Scientist: The target is a nucleotide-diphospho-sugar transferase domain-containing protein from Paenibacillus: MVFMVSYATARFYKSQKKLRRSALQYGVDQVIPIRDKDLASTSFYEKNKKILQQPRGGGYWLWKPYIIFKAMSKAKENDMIIYSDSGMEVIRPLDPLIDICKRQGGIMLFRAHNLLNKAWTKRDCFALMKCDSEDYWNAEQLMGSFCLFMNNQKNKAFVKEWLTYCLDERILTDIANQCGLNNFPEFKDHRHDQSVLSLLAVKHKIEVYRAPCQHGDRYKIQKFRHAGECSSYAAKPYKNSPYGTLLNHHRKKD

The starting design is a 90-residue minibinder: MSEAKEIVKKTLKRIKEKGIKLKGALEVISIFYYEVMGTLPNKKYTKEELAEKAEEGAENYSDEELREIFKVLREVMIEMGFGEKLEEMR

In silico complex, binder last:
């Protein structure tokens, strides 16, 4: 079965309902819509109030690896667990992504395009995850907004590792670096749960794919519109990503 | 009777025959029809109004019921010769 898990605060409840309808229209069997009030009643919330009560990202997005892991823990072996931000709408069948994910080891993660880890990851995240080297600094960020996991013990362990690192406020949150090293000169902001996910993908050598939303289409369109363009950033079509635009990433609030 | 109206009518009939209540089903199938065909099946609503009514209507259904509604619409569209339009969405 294919499940979709999402999370919404009150400003995104309407978008979460639109995501549910569109997901069921295009290949999801069942949705698991989590709201902030649902999370607030859990023992996980009580244990992690210090982070989860902070307003940025509804607790720095700590809830995200948790709700994914919980969905995987309740699902059967080989079920597909899809996480989507509530600011998404499914606009075409998801079969191409589900099929690729099954064939390619059961984890499908997407590039956030044009975001390097060293510009978008706090130094403590690199240092404390033992990912403080060139291969990690120079890799691209992944989308934290949409991902697929086939449910098995190996992939549950990956999500558990993601959650475990996110529980460390030095890694996850905007507190000042404590590792004794400064952010890189290029540093712009920390991407929290997404930065952790992005480093784990490098660590575990997870294959990465072109974004299935309009942001990945802009990359493809830019290449398509510029026959002979010399930009190294725009020059590589993702041969592993033959699908079109399957998601609308609108981010609209109520 | 236009093809759009016939597709909608057949779909609603089959949904009812499956024991699924029709409260909001018209709007739900109409917006999906629009996404496939590029035209509205009737002129009662603008696209934006129809989308709002479809989201409201979808709340009346369990996940299983809503999946069945979409399955029935696809089946009717295939039977009426619009299978290529559905394939173009892939």

Where do they meet?

Colleague: All structures and binding effects here are computed, not measured. The site centres on a helical stretch of the target carrying the basic Lys17, Lys18, Arg20 and Arg21, followed by Leu24, Gln25 and Tyr26. Binder helix 3 faces the basic residues, helix 4 covers Leu24, and helices 2 and 5 reach Tyr26.

Scientist: With that design as the baseline, what does Phe32 to Leu do in binder helix 2?

Colleague: It is predicted to be severely damaging. Phe32 rests against target Gln25 and Tyr26, and the mutant has no reliable placement on the target. Leucine probably cannot replace the broad aromatic face.

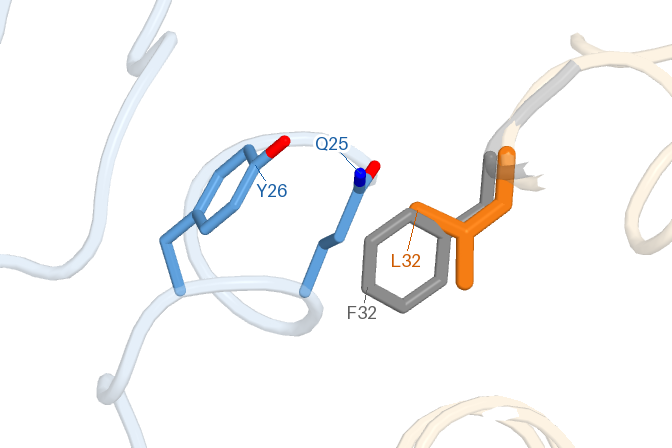
Phe32 to Leu, with the old side chain gray, the new one orange, and target Gln25 and Tyr26 blue. These views use one predicted model apiece and draw its polar contacts as dashes; some don't hold up in repeat predictions, and the text doesn't count them.

Scientist: And Glu35 to Asp, on the same helix?

Colleague: That too is predicted to be very damaging. Glu35 forms a salt bridge with target Arg21 and hydrogen bonds with Gln25 and Tyr26. Aspartate keeps the charge but is one carbon shorter, which may explain why no convincing complex forms in this background.

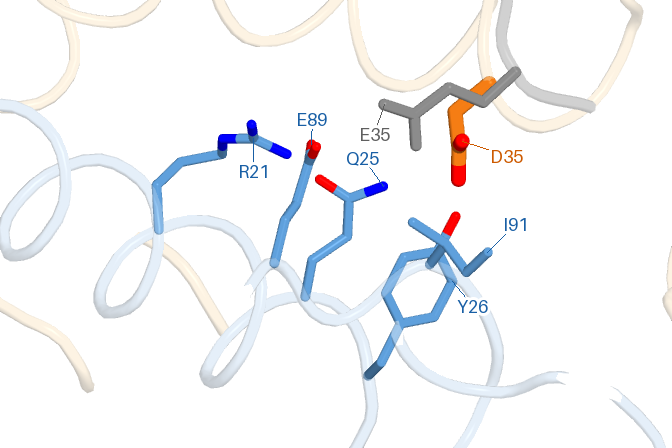
Glu35 to Asp, overlaid on the baseline pose near target Arg21, Gln25 and Tyr26.

Scientist: What about Glu55 to Asp with Ala58 to Arg, in helix 3?

Colleague: The pair is predicted to be highly damaging, leaving the docking uncertain. Glu55 lies against target Lys18 and pairs with Arg21, which Ala58 also touches. A shorter acid might lose reach, and a bulky cation might crowd this basic patch, but the effects cannot be separated.

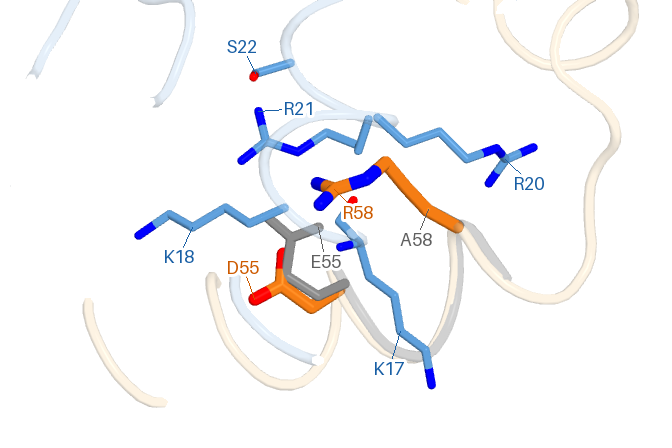
Glu55 to Asp and Ala58 to Arg, overlaid on the baseline pose near target Lys18, Arg20 and Arg21.

Scientist: How about Tyr61 to Leu in a loop, with Met89 to Gln in helix 5?

Colleague: This mutant is predicted to be damaging. Position 61 keeps its backbone hydrogen bond to target Arg20. Gln89 trades methionine's packing against target Tyr26 for a hydrogen bond, and binder Arg67 leaves target Leu24. Lost nonpolar contact may be the cost.

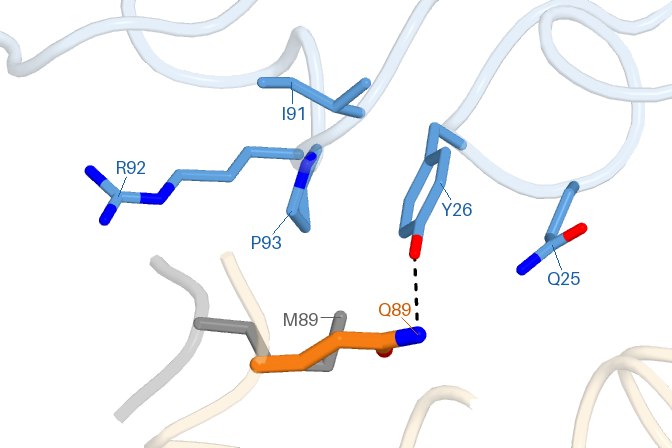
Met89 to Gln beside target Tyr26, Arg92 and Pro93.

Scientist: What does Arg90 to Tyr do at the binder's end?

Colleague: It is predicted to be advantageous, and joins the baseline. Arginine only grazes target Pro93, whereas tyrosine lies against Pro93 and Asp95. Aromatic rings often stack well on proline, which could account for the gain here.

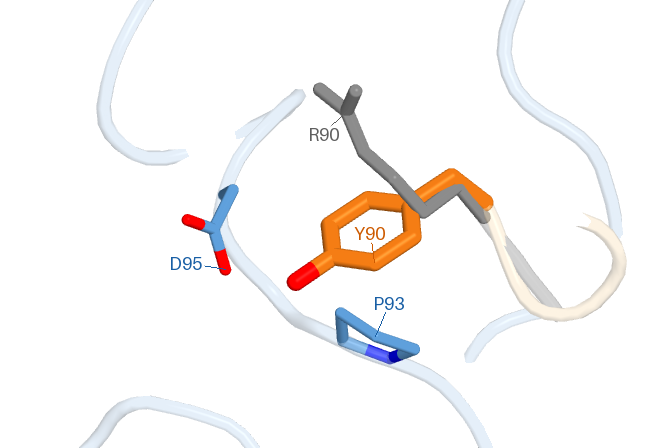
Arg90 to Tyr beside target Pro93 and Asp95.

Scientist: And Glu35 to Asp with Leu66 to Phe, in helix 4?

Colleague: Together they are predicted to be damaging. Asp35 keeps the hydrogen bond to target Tyr26 but loses Arg21 and Gln25. Phe66 touches target Arg21 as well as Leu24, while binder Phe70 loses both and Phe32 loses target Gln25. The new ring may displace its neighbour.

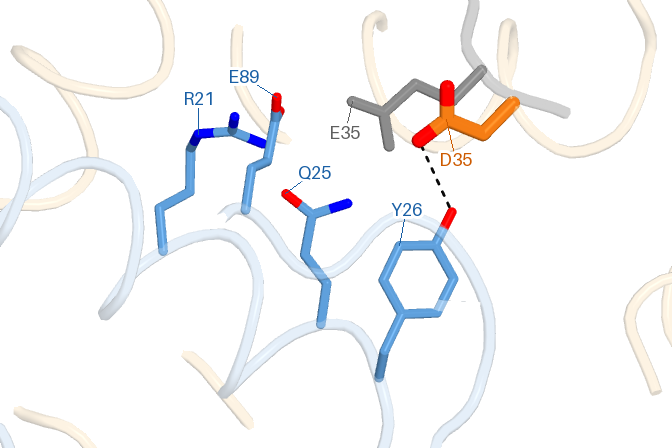
Glu35 to Asp near target Arg21, Gln25 and Tyr26.

Scientist: What happens with Glu55 to Val?

Colleague: The prediction is a strongly damaging change, with no dependable binding arrangement. Valine cannot make the salt bridge to target Arg21, and this particular baseline may rely on it.

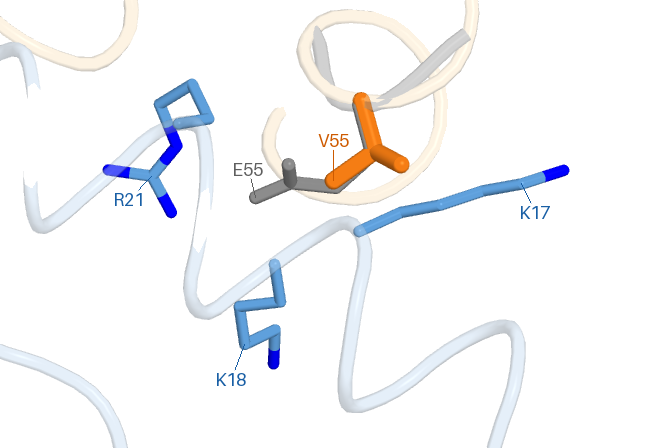
Glu55 to Val, overlaid on the baseline pose near target Lys17, Lys18 and Arg21.

Scientist: And Ala54 to Ser, next door in helix 3?

Colleague: Serine is predicted to be advantageous and is carried forward with Tyr90. Neither residue touches the target consistently, so the contacts do not explain the gain.

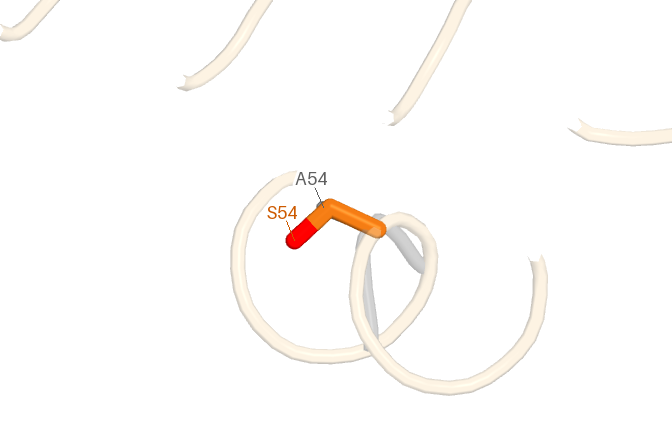
Ala54 to Ser, with no target residue close enough to draw.

Scientist: What about Asp63 to Trp in helix 4, with Met89 to Gln?

Colleague: That combination is predicted to be severely damaging, and the binder cannot be placed with confidence. Asp63 pairs with target Arg20, hydrogen bonds to the backbone of Val31, and touches Leu24 and Gln30. Bulky, uncharged tryptophan seems ill suited to that niche, though replacing Met89, which rests on target Tyr26 and Pro93, may contribute.

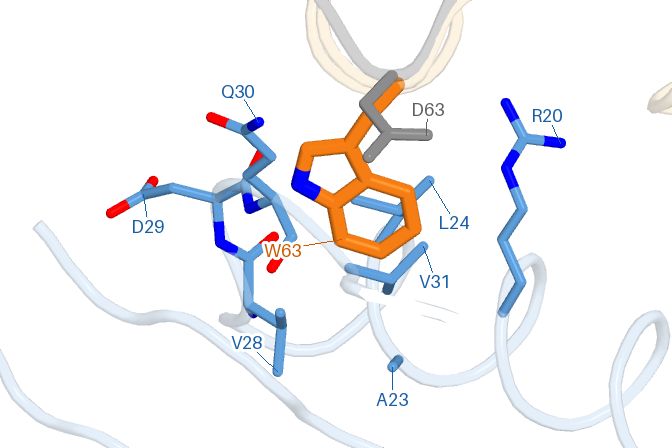
Asp63 to Trp, overlaid on the baseline pose near target Arg20, Leu24, Gln30 and Val31.

Scientist: How does Glu55 to Val fare with Ser54 present?

Colleague: It is again predicted to be strongly damaging, with no trustworthy complex. Ser54 apparently does not make up for removing glutamate's contacts with target Lys18 and Arg21.

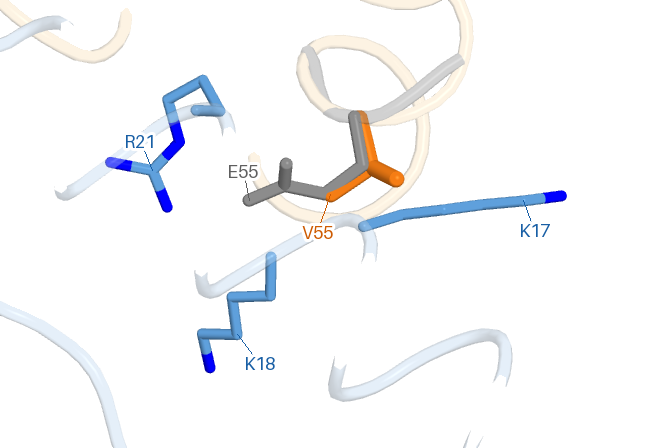
Glu55 to Val, laid onto the baseline pose beside target Lys17, Lys18 and Arg21.

Scientist: And Glu55 to Val together with Tyr90 to Arg?

Colleague: This pair is predicted to be advantageous, and both enter the baseline. Val55 gives up target Arg21 and sits against Lys17 and Lys18, while Arg90 swaps tyrosine's packing for a salt bridge with target Asp95. Binder Ile31 now touches target Arg21, and binder Glu59 moves its salt bridge from target Lys17 to Arg20.

Only position 90 differs from the previous mutant, so Arg90 is what makes Val55 workable here. Its salt bridge may support a shifted fit that suits valine.

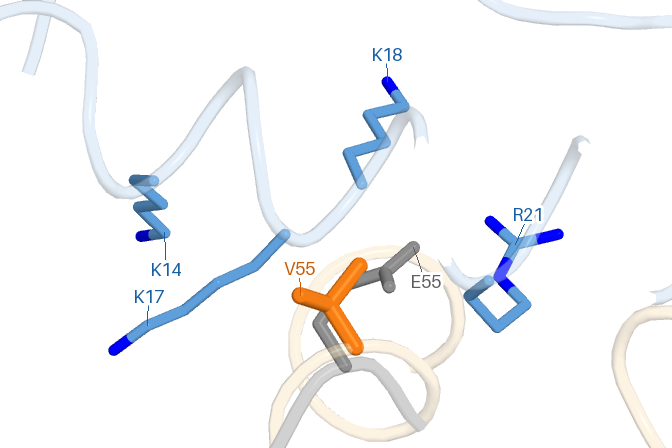
Glu55 to Val near target Lys14, Lys17, Lys18 and Arg21.

Scientist: What does Arg74 to Ser do in helix 4?

Colleague: It is predicted to be highly damaging, and no clear docking emerges. Arg74 only brushes target Gln25 in this baseline, so its contacts do not explain so large a loss.

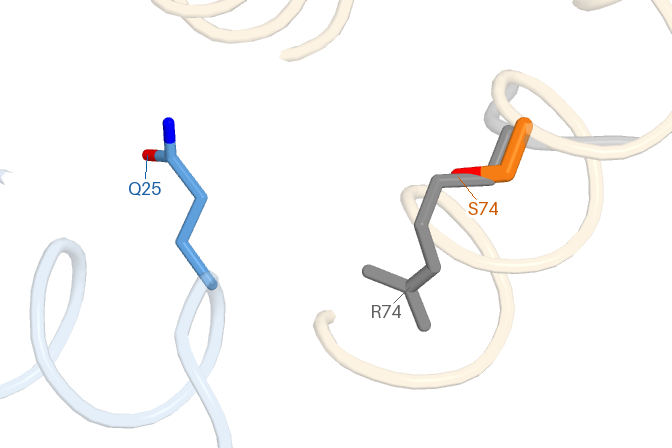
Arg74 to Ser, overlaid on the baseline pose near target Gln25.

Scientist: What about Ile31 to Lys with Glu35 to Asp, both in helix 2?

Colleague: The mutant is predicted to be advantageous and becomes the baseline. Lys31 lies against target Arg21, as isoleucine does. Asp35 keeps only the hydrogen bond to target Gln25, and binder Phe32 loses target Tyr26. In return, binder Val28 and Met89 gain backbone hydrogen bonds to target Arg21 and Arg92 respectively, and Ser54 settles against Arg21.

The shorter acid also avoids the like charge of target Glu89, but it does so in the damaging Phe66 mutant too. Its value therefore seems to depend on its surroundings, and neither mutation earns sole credit.

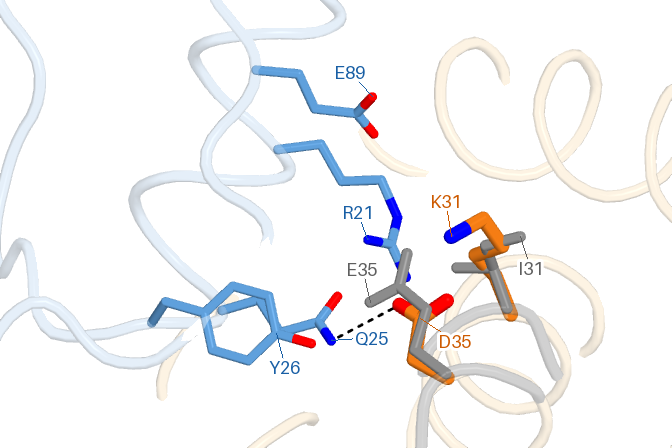
Ile31 to Lys and Glu35 to Asp near target Arg21, Gln25, Tyr26 and Glu89.

Scientist: And Phe32 to Val with Val55 to Pro?

Colleague: These are predicted to be very damaging together. Val32 still touches target Gln25, but position 55 moves from target Lys17 and Lys18 to Arg21. Binder Ser54 shifts to target Lys18, and both it and binder Val28 lose their hydrogen bonds to Arg21. Proline may distort helix 3, and losing the ring at 32 may add to the harm.

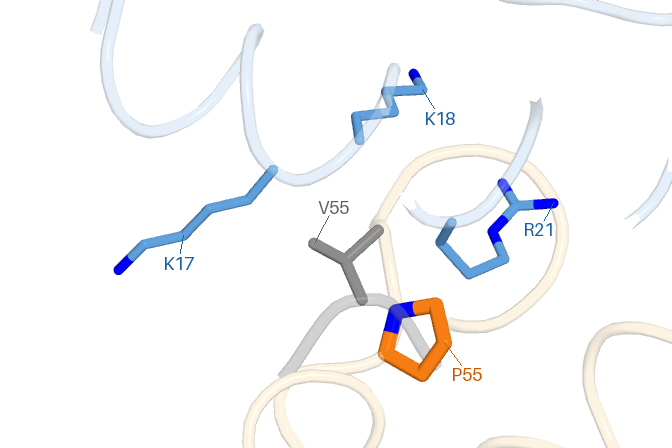
Val55 to Pro near target Lys17, Lys18 and Arg21.

Scientist: Which design ranks best overall?

Colleague: The one carrying Ile31 to Lys, Glu35 to Asp, Ala54 to Ser and Glu55 to Val, with the original Arg90. It is predicted to be far better than the start: MSEAKEIVKKTLKRIKEKGIKLKGALEVISKFYYDVMGTLPNKKYTKEELAEKSVEGAENYSDEELREIFKVLREVMIEMGFGEKLEEMR

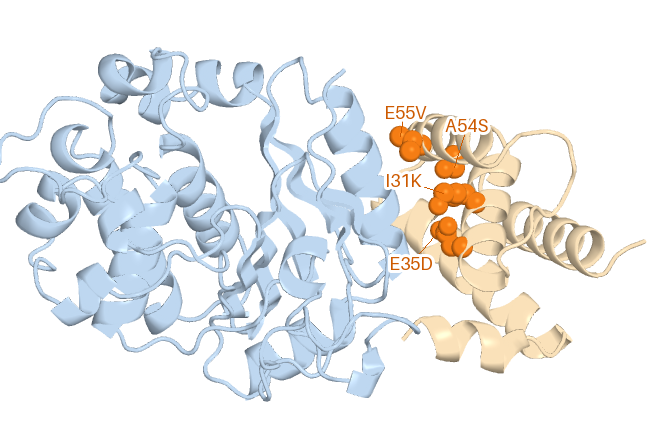
The final complex, with the target pale blue, the binder pale orange, and side chains that differ from the start as orange spheres.

Scientist: So what does this target want from a binder?

Colleague: The predictions favor a nonpolar centre, with binder Leu66 and Phe70 over target Leu24, aromatic Phe32 against Gln25, and Met89 against Tyr26. Around it they favor complementary charges: binder Glu59 and Asp63 for target Arg20, Glu52 for Lys14, Arg67 for Asp29, and Arg90 for Asp95. Target Arg21 needs no salt bridge in the best model, where binder Val28, Lys31, Ser54, small Ala58 and Phe70 surround it.

Some preferences are conditional: Val55 is favored with Arg90 but not Tyr90, and Asp35 only alongside Lys31 in that later background. The predictions argue against shrinking Phe32 or Arg74 and, less directly because those mutations come in pairs, against bulk at 58, 63 or 66, glutamine at 89, and proline in helix 3.